Improving a minibinder against MraZ

The binder covers a broad surface of MraZ, a bacterial transcriptional regulator. This surface spans the target's N-terminus, several strands and the helices around them, and mixes aromatic and aliphatic side chains with scattered charges. The binder has 72 residues in four helices, and its second helix makes most of the contacts.

Target sequence: MLMGQYLHNIDDKGRIIIPAKLREKLSSKVVVTKGFDGCLSLFSLDEWNKFQTSLLALPANTMDARKHVRVLVGSANEVEFDKQGRINLSNNLLQGASITKECVIVGVLNRIEIWSKEMWDKYYEDASDSLEEVAEKLSGYGN

Starting binder: SKEMDAFVDSLNAFDQMRLVALHRRLLLAQMKKPGKPGDPKKEEDMFEEISYKLADFFVKNKDLVTAEIKKQ

The predicted pose of the binder on its target:
């Protein structure tokens, strides 16, 4: 399970450091693709292969499902960590996630998400708990 | 945890995406509770602590969580 929240900047060459605590749970090469909420998703090779296989096995009975598969697979870039633990993000990926400088890197279950700081803060402020039953059980959890 | 990894792996790709979004939404709602500091380092520690709590909650409440992600 990947977890943690980290603030890092894109450099002038479109590179960003992935924190060592997250990198130790990844492979030397990773896959970056467009996420659903205006972020980037980053997978280890093994997690990407499982995820991609599951995408291809989905019942293709809706246009929305097929559209999501094309966006995820079509935007996927395999990248390598450099000696400083940086990955290079293409201009297409950066523009797709509205990333200009400041990023928030978050571990979420089986993947990493890379958000522009501006988009993350907006998502944070707009985060409301419309999931009342789950939120109520969660609020009492760990008593 | 290995139990959380197994839960994620049991889901198809779309349900995994929905579970990730649910986990993130609940995590941020927990971080938003009154009196939370804006210090980036304290936010990192809180994020990690809440992430562990949510993973344990998901494993112990799989039916509720699965029903919630299916609504989306």
């Amino acid at each position: 399970m990947l977890m943690g929240q980290y603030l890092h900047n894109i450099d002038d060459k479109g590179r960003i450091i992935i924190p060592a605590k997250l990198r130790e749970k990844l492979s030397s090469k990773v896959v970056v693709t467009k996420g659903f909420d205006g972020c980037l998703s980053l997978f280890s090779l093994d997690e990407w292969n499982k995820f991609q296989t599951s995408l291809l096995a989905l019942p293709a009975n809706t246009m929305d499902a097929r559209k999501h598969v094309r966006v995820l697979v079509g935007s996927a870039n395999e990248v390598e960590f450099d000696k400083q633990g940086r990955i290079n993000l293409s201009n297409n990926l950066l523009q797709g996630a509205s990333i200009t400088k400041e990023c928030v890197i978050v571990g979420v279950l089986n993947r990493i998400e890379i958000w522009s700081k501006e988009m993350w803060d907006k998502y944070y402020e707009d985060a409301s708990d419309s999931l009342e039953e789950v939120a109520e059980k969660l609020s009492g959890y760990g008593n | 945890s290995k139990e959380m990894d197994a839960f994620v792996d049991s889901l198809n790709a779309f349900d995994q995406m929905r579970l990730v979004a649910l986990h993130r939404r609940l995590l941020l709602a927990q971080m938003k509770k009154p009196g939370k500091p804006g210090d980036p380092k304290k936010e990192e520690d809180m994020f990690e602590e809440i992430s562990y709590k949510l993973a344990d909650f998901f494993v112990k409440n799989k039916d509720l969580v699965t029903a919630e992600i299916k609504k989306q």

All structures and outcomes here come from computation, not from experiment. Each mutant carries substitutions in the binder and is compared with the running best, which is initially the starting design.

With Met17Asp/Ser51Gly, the modelled interface improves. In the binder's second helix, Met17 lies against target Phe36 and Phe51, whereas Asp17 forms a hydrogen bond to target His68 and a salt bridge with target Arg111. A carboxylate plausibly suits this site because polar partners sit beside the aromatic rings. Gly51, in the third helix, gives up most of serine's contact with target Met3, which binder His23 now reaches. The two effects cannot be separated, and both substitutions enter the running best.

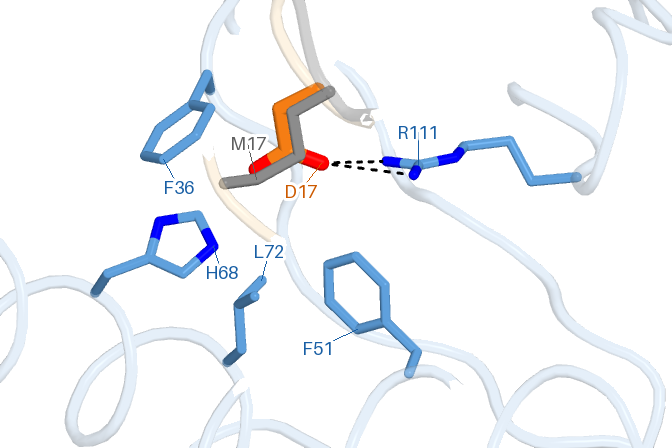
Met17Asp, with the old side chain in gray, the new one in orange, and target residues including Phe36, Phe51, His68 and Arg111 in blue. Dashes in these pictures mark polar contacts in a single prediction; the text counts only contacts that most of the models share.

Leu19Asn/Leu28Asn makes the modelled interface deteriorate sharply, and the binder can no longer be placed with confidence. In the running best, binder Leu19 touches target Leu109, and binder Leu28 nestles against target Trp120, Tyr123 and Tyr124. Asparagine is close to leucine in size but polar, so it probably serves these hydrophobic surfaces poorly.

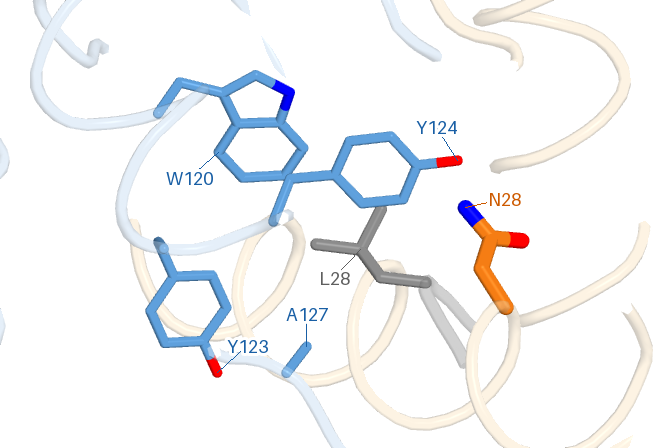
Leu28Asn, superimposed on the earlier pose, with target Trp120, Tyr123 and Tyr124.

For Leu11Glu/Asn12Arg/Phe14Tyr/Ala21Ser, the deterioration is also large, and the model finds no reliable placement. Binder Leu11 and Ala21 only graze the target, while loop residue Asn12 touches target Leu58. Binder Phe14 fits among target Leu58, Asp64, Ala65 and His68, where an added hydroxyl might be hard to accommodate, though any of the four substitutions could be responsible.

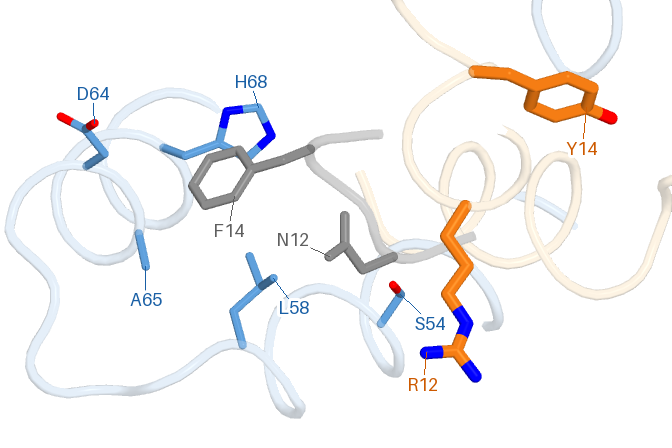
Phe14Tyr and Asn12Arg, superimposed on the earlier pose, with target Leu58, Asp64, Ala65 and His68.

The mutant Gln16Asn/Met31Lys/Phe47Met/Glu48Ser shows a severe deterioration of the modelled interface, with an uncertain pose. Binder Met31 has little contact to lose, but Gln16 donates or accepts a hydrogen bond at target Asn110, Phe47 lies across target Gly4, Gln5, Val106 and Trp120, and Glu48 pairs with target Lys21. Shortening an amide and removing both a ring and a charge may weaken too many anchors at once.

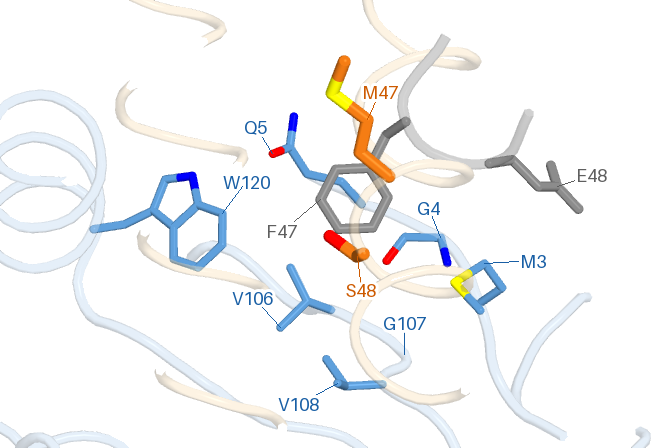
Phe47Met and Glu48Ser, superimposed on the earlier pose, with target Gly4, Gln5, Val106 and Trp120.

Under Ser1Glu/Gln30Tyr/Glu44Val/Leu54Val, the modelled interface deteriorates greatly. Binder Tyr30 gains contact with target Ala135 and Ser139, but Val44 loses glutamate's contact with target Tyr6, and neighbouring binder Glu43 loses its hydrogen bond to target Gln5. Binder positions 1 and 54 have little or no contact either way. Valine favors helices less than the residues it replaces, so two valines may unsettle the third helix.

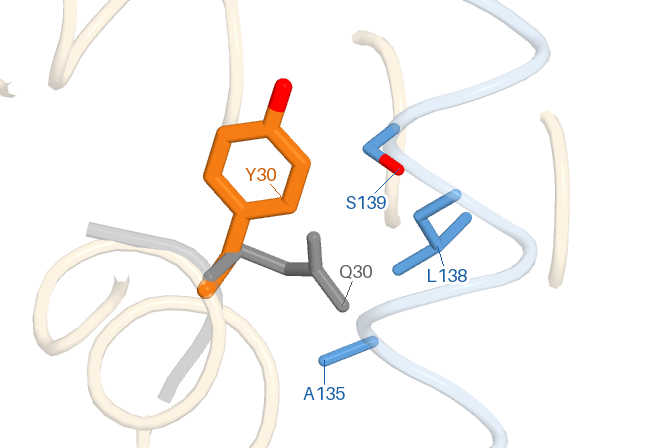
Gln30Tyr with target Ala135, Leu138 and Ser139.

Asp17Met/His23Phe/Glu44Gln/Gly51Ser leaves the modelled interface essentially unchanged. Binder Met17 trades the polar bonds for its original aromatic neighbours, and Ser51 regains target Met3. Binder Phe23 keeps target Leu109 but loses Met3, while Gln44 adds a hydrogen bond to target Tyr6. Since both earlier substitutions are undone at no net cost, the other two may compensate. The running best stays as it is.

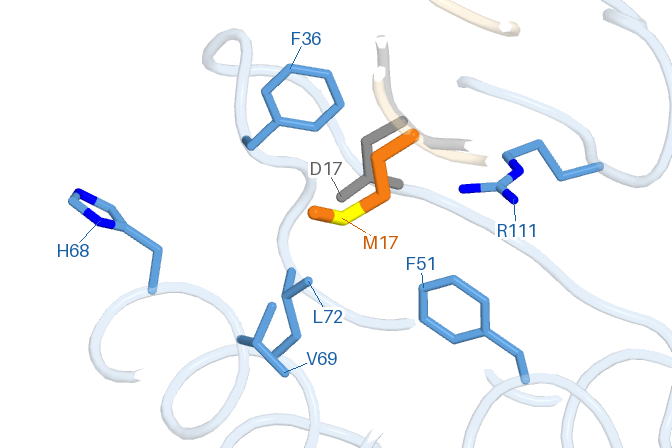
Asp17Met with target Phe36, Phe51, His68 and Arg111.

When Lys32Met/Phe47Pro is introduced, the modelled interface deteriorates. Binder Lys32 forms hydrogen bonds to the backbone of target Tyr124 and Glu125, at the end of a helix. Methionine still touches Tyr124 but has no amino group for such bonds. Of the target residues around binder Phe47, proline retains only Gln5, and it may also distort the third helix.

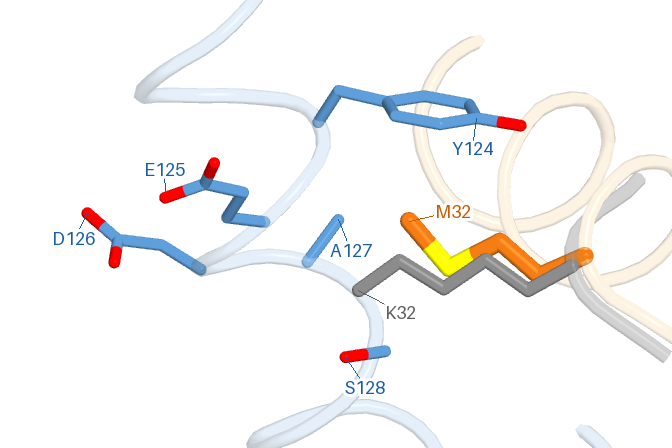
Lys32Met with target Tyr124, Glu125 and Ser128.

A steep deterioration of the modelled interface follows Leu11Tyr/Lys60Glu, and the pose becomes unreliable. Binder Leu11 only brushes target Ser54, and Lys60 in the third helix has no lasting contact. The contacts do not explain this result, and an effect on the binder's own fold is one possibility.

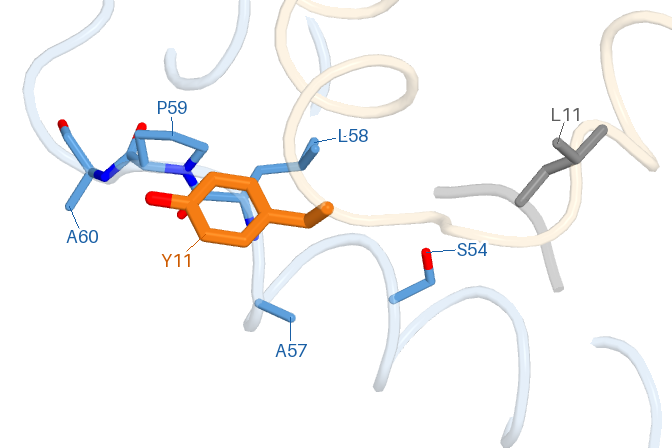
Leu11Tyr, superimposed on the earlier pose, with target Ser54, Ala57 and Leu58.

With Asp17Met/Leu28Met, the modelled interface deteriorates. Binder Met28 touches the same aromatic residues as leucine. Binder Met17 meets target Phe36, Phe51 and Leu72 but gives up the bonds to His68 and Arg111. That loss is a plausible cause, although the more flexible side chain at binder position 28 may contribute.

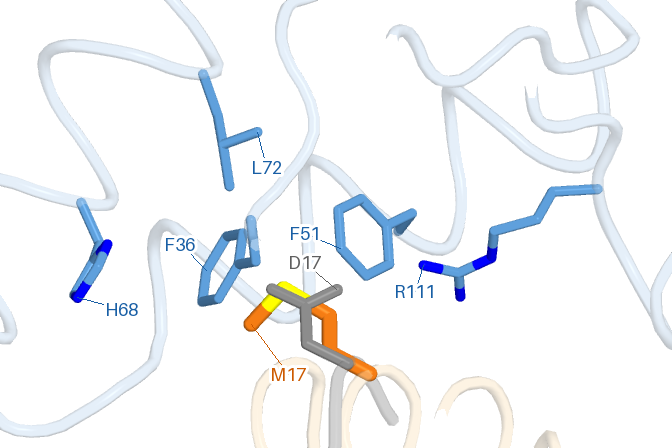
Asp17Met with target Phe36, Phe51, His68, Leu72 and Arg111.

Lys32Glu/Phe47Met likewise brings a deterioration of the modelled interface. Binder Glu32 has no persistent contact, as expected if the target's backbone carbonyls call for a hydrogen-bond donor. Binder Met47 reaches only target Gln5, which suggests that a flexible hydrophobic chain cannot cover what the flat ring does.

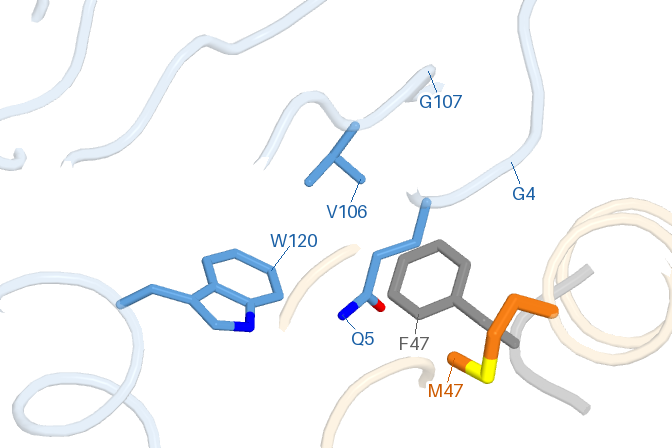
Phe47Met with target Gly4, Gln5, Val106 and Trp120.

In Leu11Lys/Ala21Ile/Leu26Asp/Glu68Ile, the modelled interface deteriorates drastically, leaving no trustworthy pose. Of the four original residues, only binder Leu26 makes firm contact, with target Val134, an unsuitable neighbour for a carboxylate. Isoleucine at binder position 21 may also be too bulky beside target Asp37 and Tyr123.

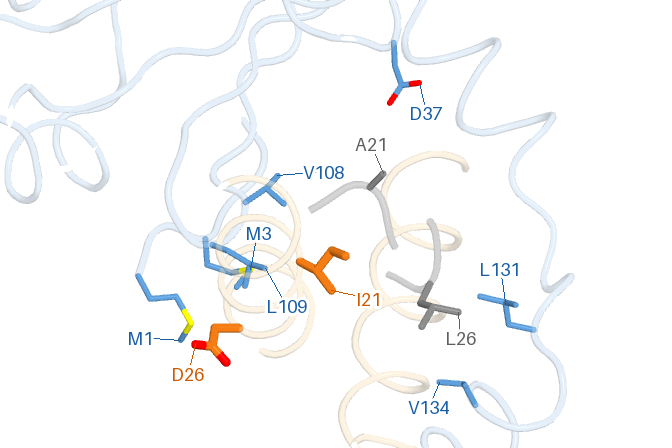
Leu26Asp and Ala21Ile, superimposed on the earlier pose, with target Asp37, Leu131 and Val134.

Asp17Thr/Leu54Asp causes a large deterioration of the modelled interface, and the binder's placement is in doubt. Threonine cannot replace the salt bridge from binder Asp17 to target Arg111. Binder Leu54 has no stable target contact, yet both mutants that replace it fare very poorly, so it may support the binder's own core.

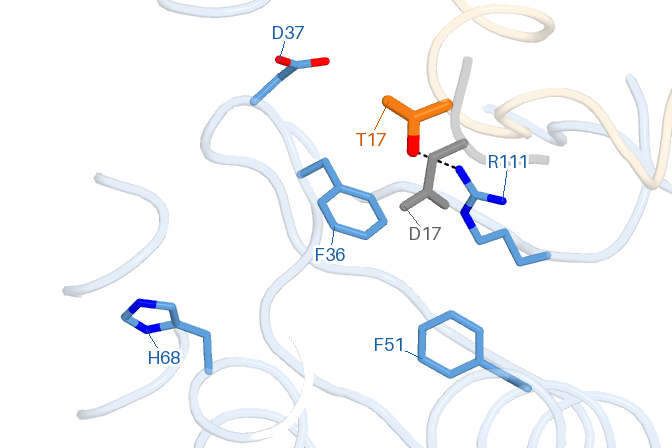
Asp17Thr with target Phe51, His68 and Arg111.

The modelled interface deteriorates with Val8Met/Leu22Ile/Ala55Leu/Asp56Ser. In the first helix, binder Met8 adds target Met1 to valine's partners, Leu109 and Asn110. Binder Leu55 extends from target Met1 to Met3, while Ile22 and Ser56 contribute little. Meanwhile binder Met4 loses target Leu109 and binder Tyr52 loses target Met1, so the larger side chains may simply displace their neighbours.

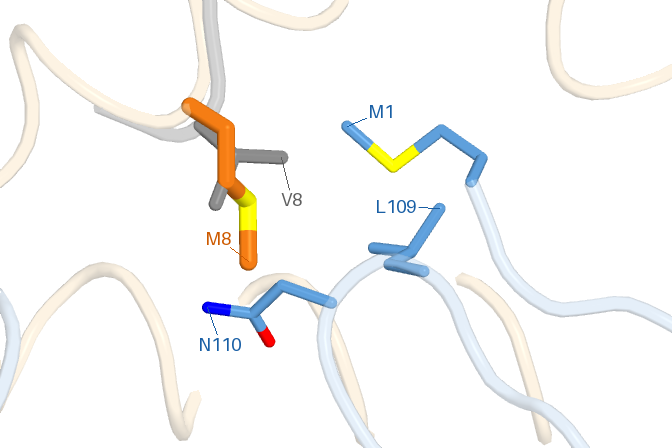
Val8Met with target Met1, Leu109 and Asn110.

Lys53His/Asp56Glu makes no appreciable difference to the modelled interface. Binder Lys53 only skims target Tyr141, and neither new residue holds a contact. These third-helix positions appear peripheral, and the running best is kept.

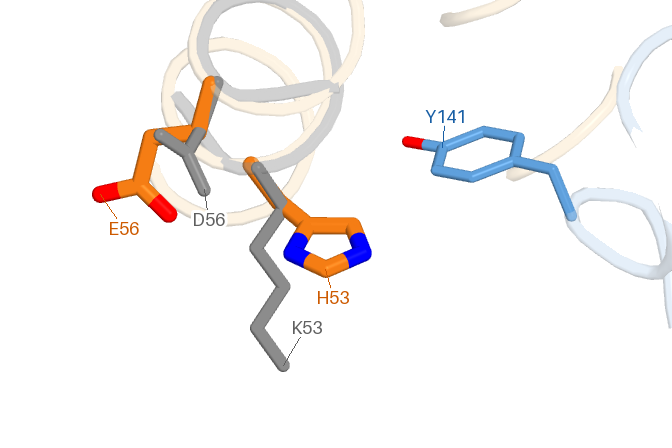
Lys53His and Asp56Glu with target Tyr141.

On making Val8Thr/Asn12Ser/Pro34Leu/Glu44Gln, the modelled interface improves. Binder Thr8 keeps target Asn110 but loses Leu109, Ser12 draws back from target Leu58, Gln44 stays against target Tyr6, and Leu34 remains clear of the target. The contacts do not account for the gain. Removing a proline may steady the end of the second helix, and a neutral residue 44 may suit the aromatic ring, but neither is tested alone. All four substitutions join the running best.

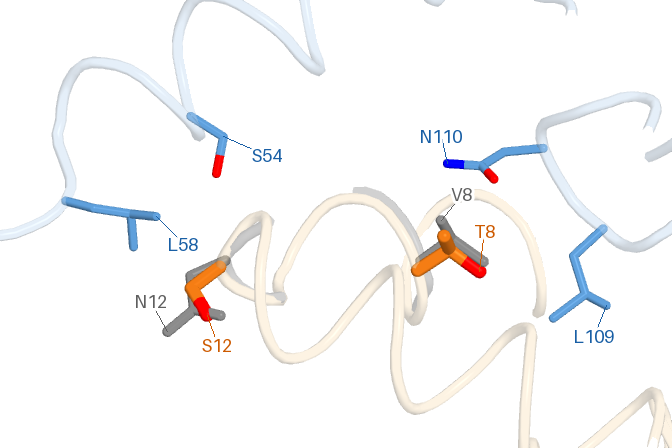
Val8Thr and Asn12Ser with target Ser54, Leu58, Leu109 and Asn110.

Ser12Tyr/Ala13Asn/Lys32Val/Leu34Met produces a major deterioration of the modelled interface. Binder Ala13, at the start of the second helix, fits against target Phe51, Ser54 and Leu55. Asparagine keeps the backbone hydrogen bond to Ser54 but shifts from Phe51 toward Leu58, perhaps being too large and polar for the niche. Binder Val32 loses lysine's bonds to the target backbone at Glu125 and Ala127, while Tyr12 and Met34 add no firm contact.

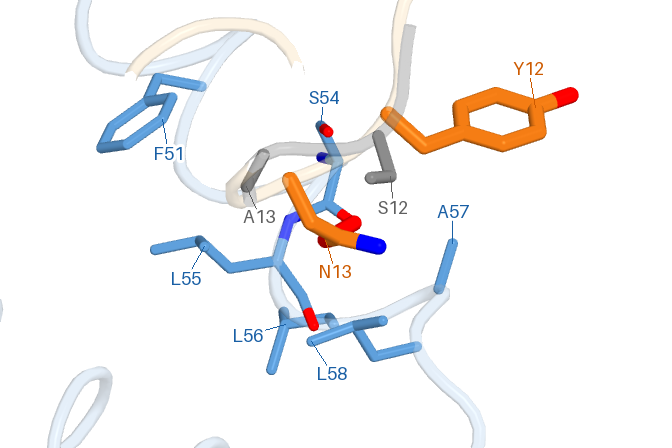
Ala13Asn and Ser12Tyr with target Phe51, Ser54, Leu55 and Leu58.

With Asp5Val/Arg24Trp/Glu48Arg/Lys53Ala, the modelled interface deteriorates. Binder Arg24 forms salt bridges with target Asp37 and Glu113 while lying among Trp115, Trp120 and Tyr123. Tryptophan offers hydrophobic contact and a hydrogen bond to Glu113, but no charge. Binder Arg48 exchanges the salt bridge to target Lys21 for contacts with Met3 and Tyr6, Val5 settles against target Met1, and Ala53 touches nothing. The lost charge pairs probably outweigh the additions.

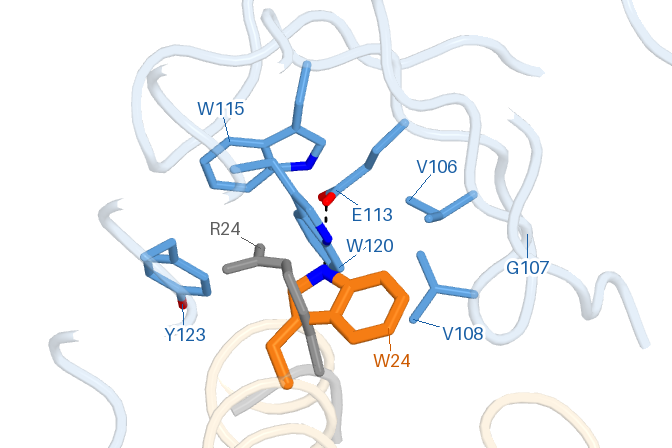
Arg24Trp with target Val106, Glu113, Trp115, Trp120 and Tyr123.

For Leu11Phe/Leu34Val/Lys42Arg/Ala55Glu, the result is a deterioration of the modelled interface. The substituted residues keep much the same contacts, so the cause is unclear. Binder Glu55 does put a charge beside the hydrophobic side chain of target Met1, and binder His23 loses target Met3.

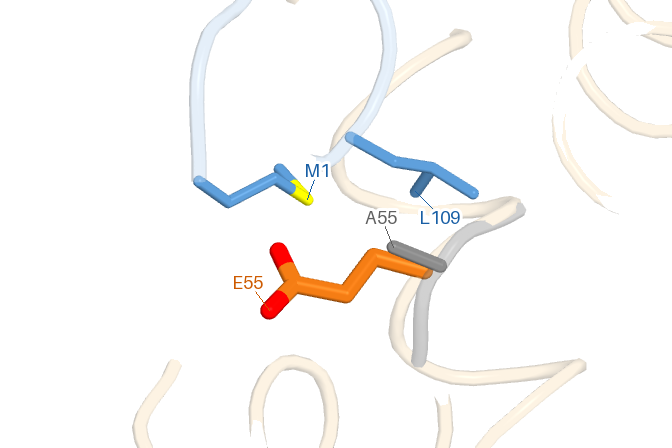
Ala55Glu with target Met1 and Leu109.

Met4Leu/Ala13Gly/Gln30Arg/Phe47Ser makes the modelled interface deteriorate heavily. Binder Leu4 preserves methionine's contacts, and Arg30 gains a hydrogen bond to target Ser139. However, binder Gly13 keeps only its backbone bond to target Ser54, and Ser47 holds target Gln5 while abandoning Gly4, Val106 and Trp120. The loss of nonpolar contact at both sites is a likely explanation.

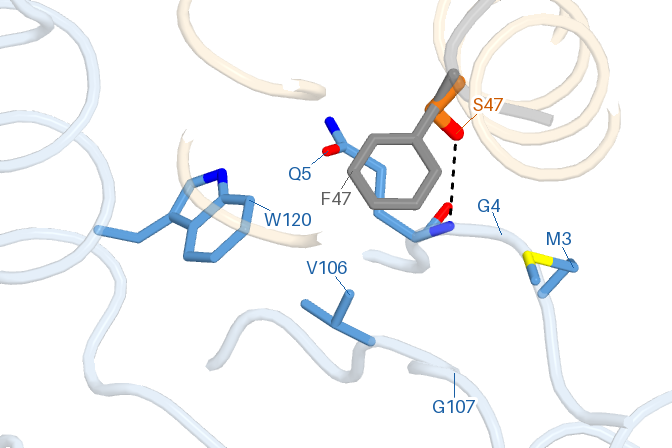
Phe47Ser with target Gly4, Gln5, Val106 and Trp120.

The best design overall carries Val8Thr/Asn12Ser/Met17Asp/Pro34Leu/Glu44Gln/Ser51Gly. Its modelled interface is greatly improved over the start and is predicted with confidence.

Final binder: SKEMDAFTDSLSAFDQDRLVALHRRLLLAQMKKLGKPGDPKKEQDMFEEIGYKLADFFVKNKDLVTAEIKKQ

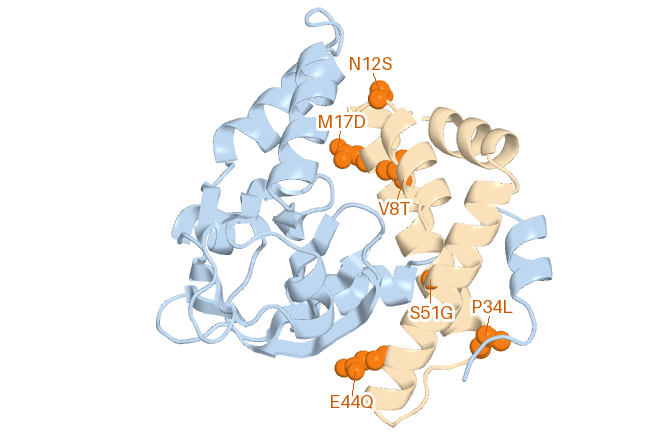
The whole final complex, with the target in pale blue, the binder in pale orange, and side chains that differ from the start as orange spheres.

Because every mutant combines substitutions, the preferences at single positions are inferences. The predictions favor a second helix that matches the target's alternating polar and nonpolar patches. On the binder, that means alanine at 13 against target Phe51 and Leu55, phenylalanine at 14 near target Leu58 and His68, and leucines at 19, 26 and 28 for target Leu109, Val134 and the aromatic cluster around Trp120. Binder Arg24 should face target Asp37 and Glu113, and binder Lys32 the target backbone near Glu125. Aspartate at binder position 17 suits target His68 and Arg111, although methionine is tolerated in one combination.

In the third helix, the predictions favor binder Phe47 over target Val106 and Trp120, Glu48 opposite target Lys21, and a small residue at 55 beside target Met1. They disfavor polar groups on the hydrophobic patches, trading salt bridges for bulk, and replacing binder Leu11 or Leu54, which may matter to the fold despite having little contact with the target.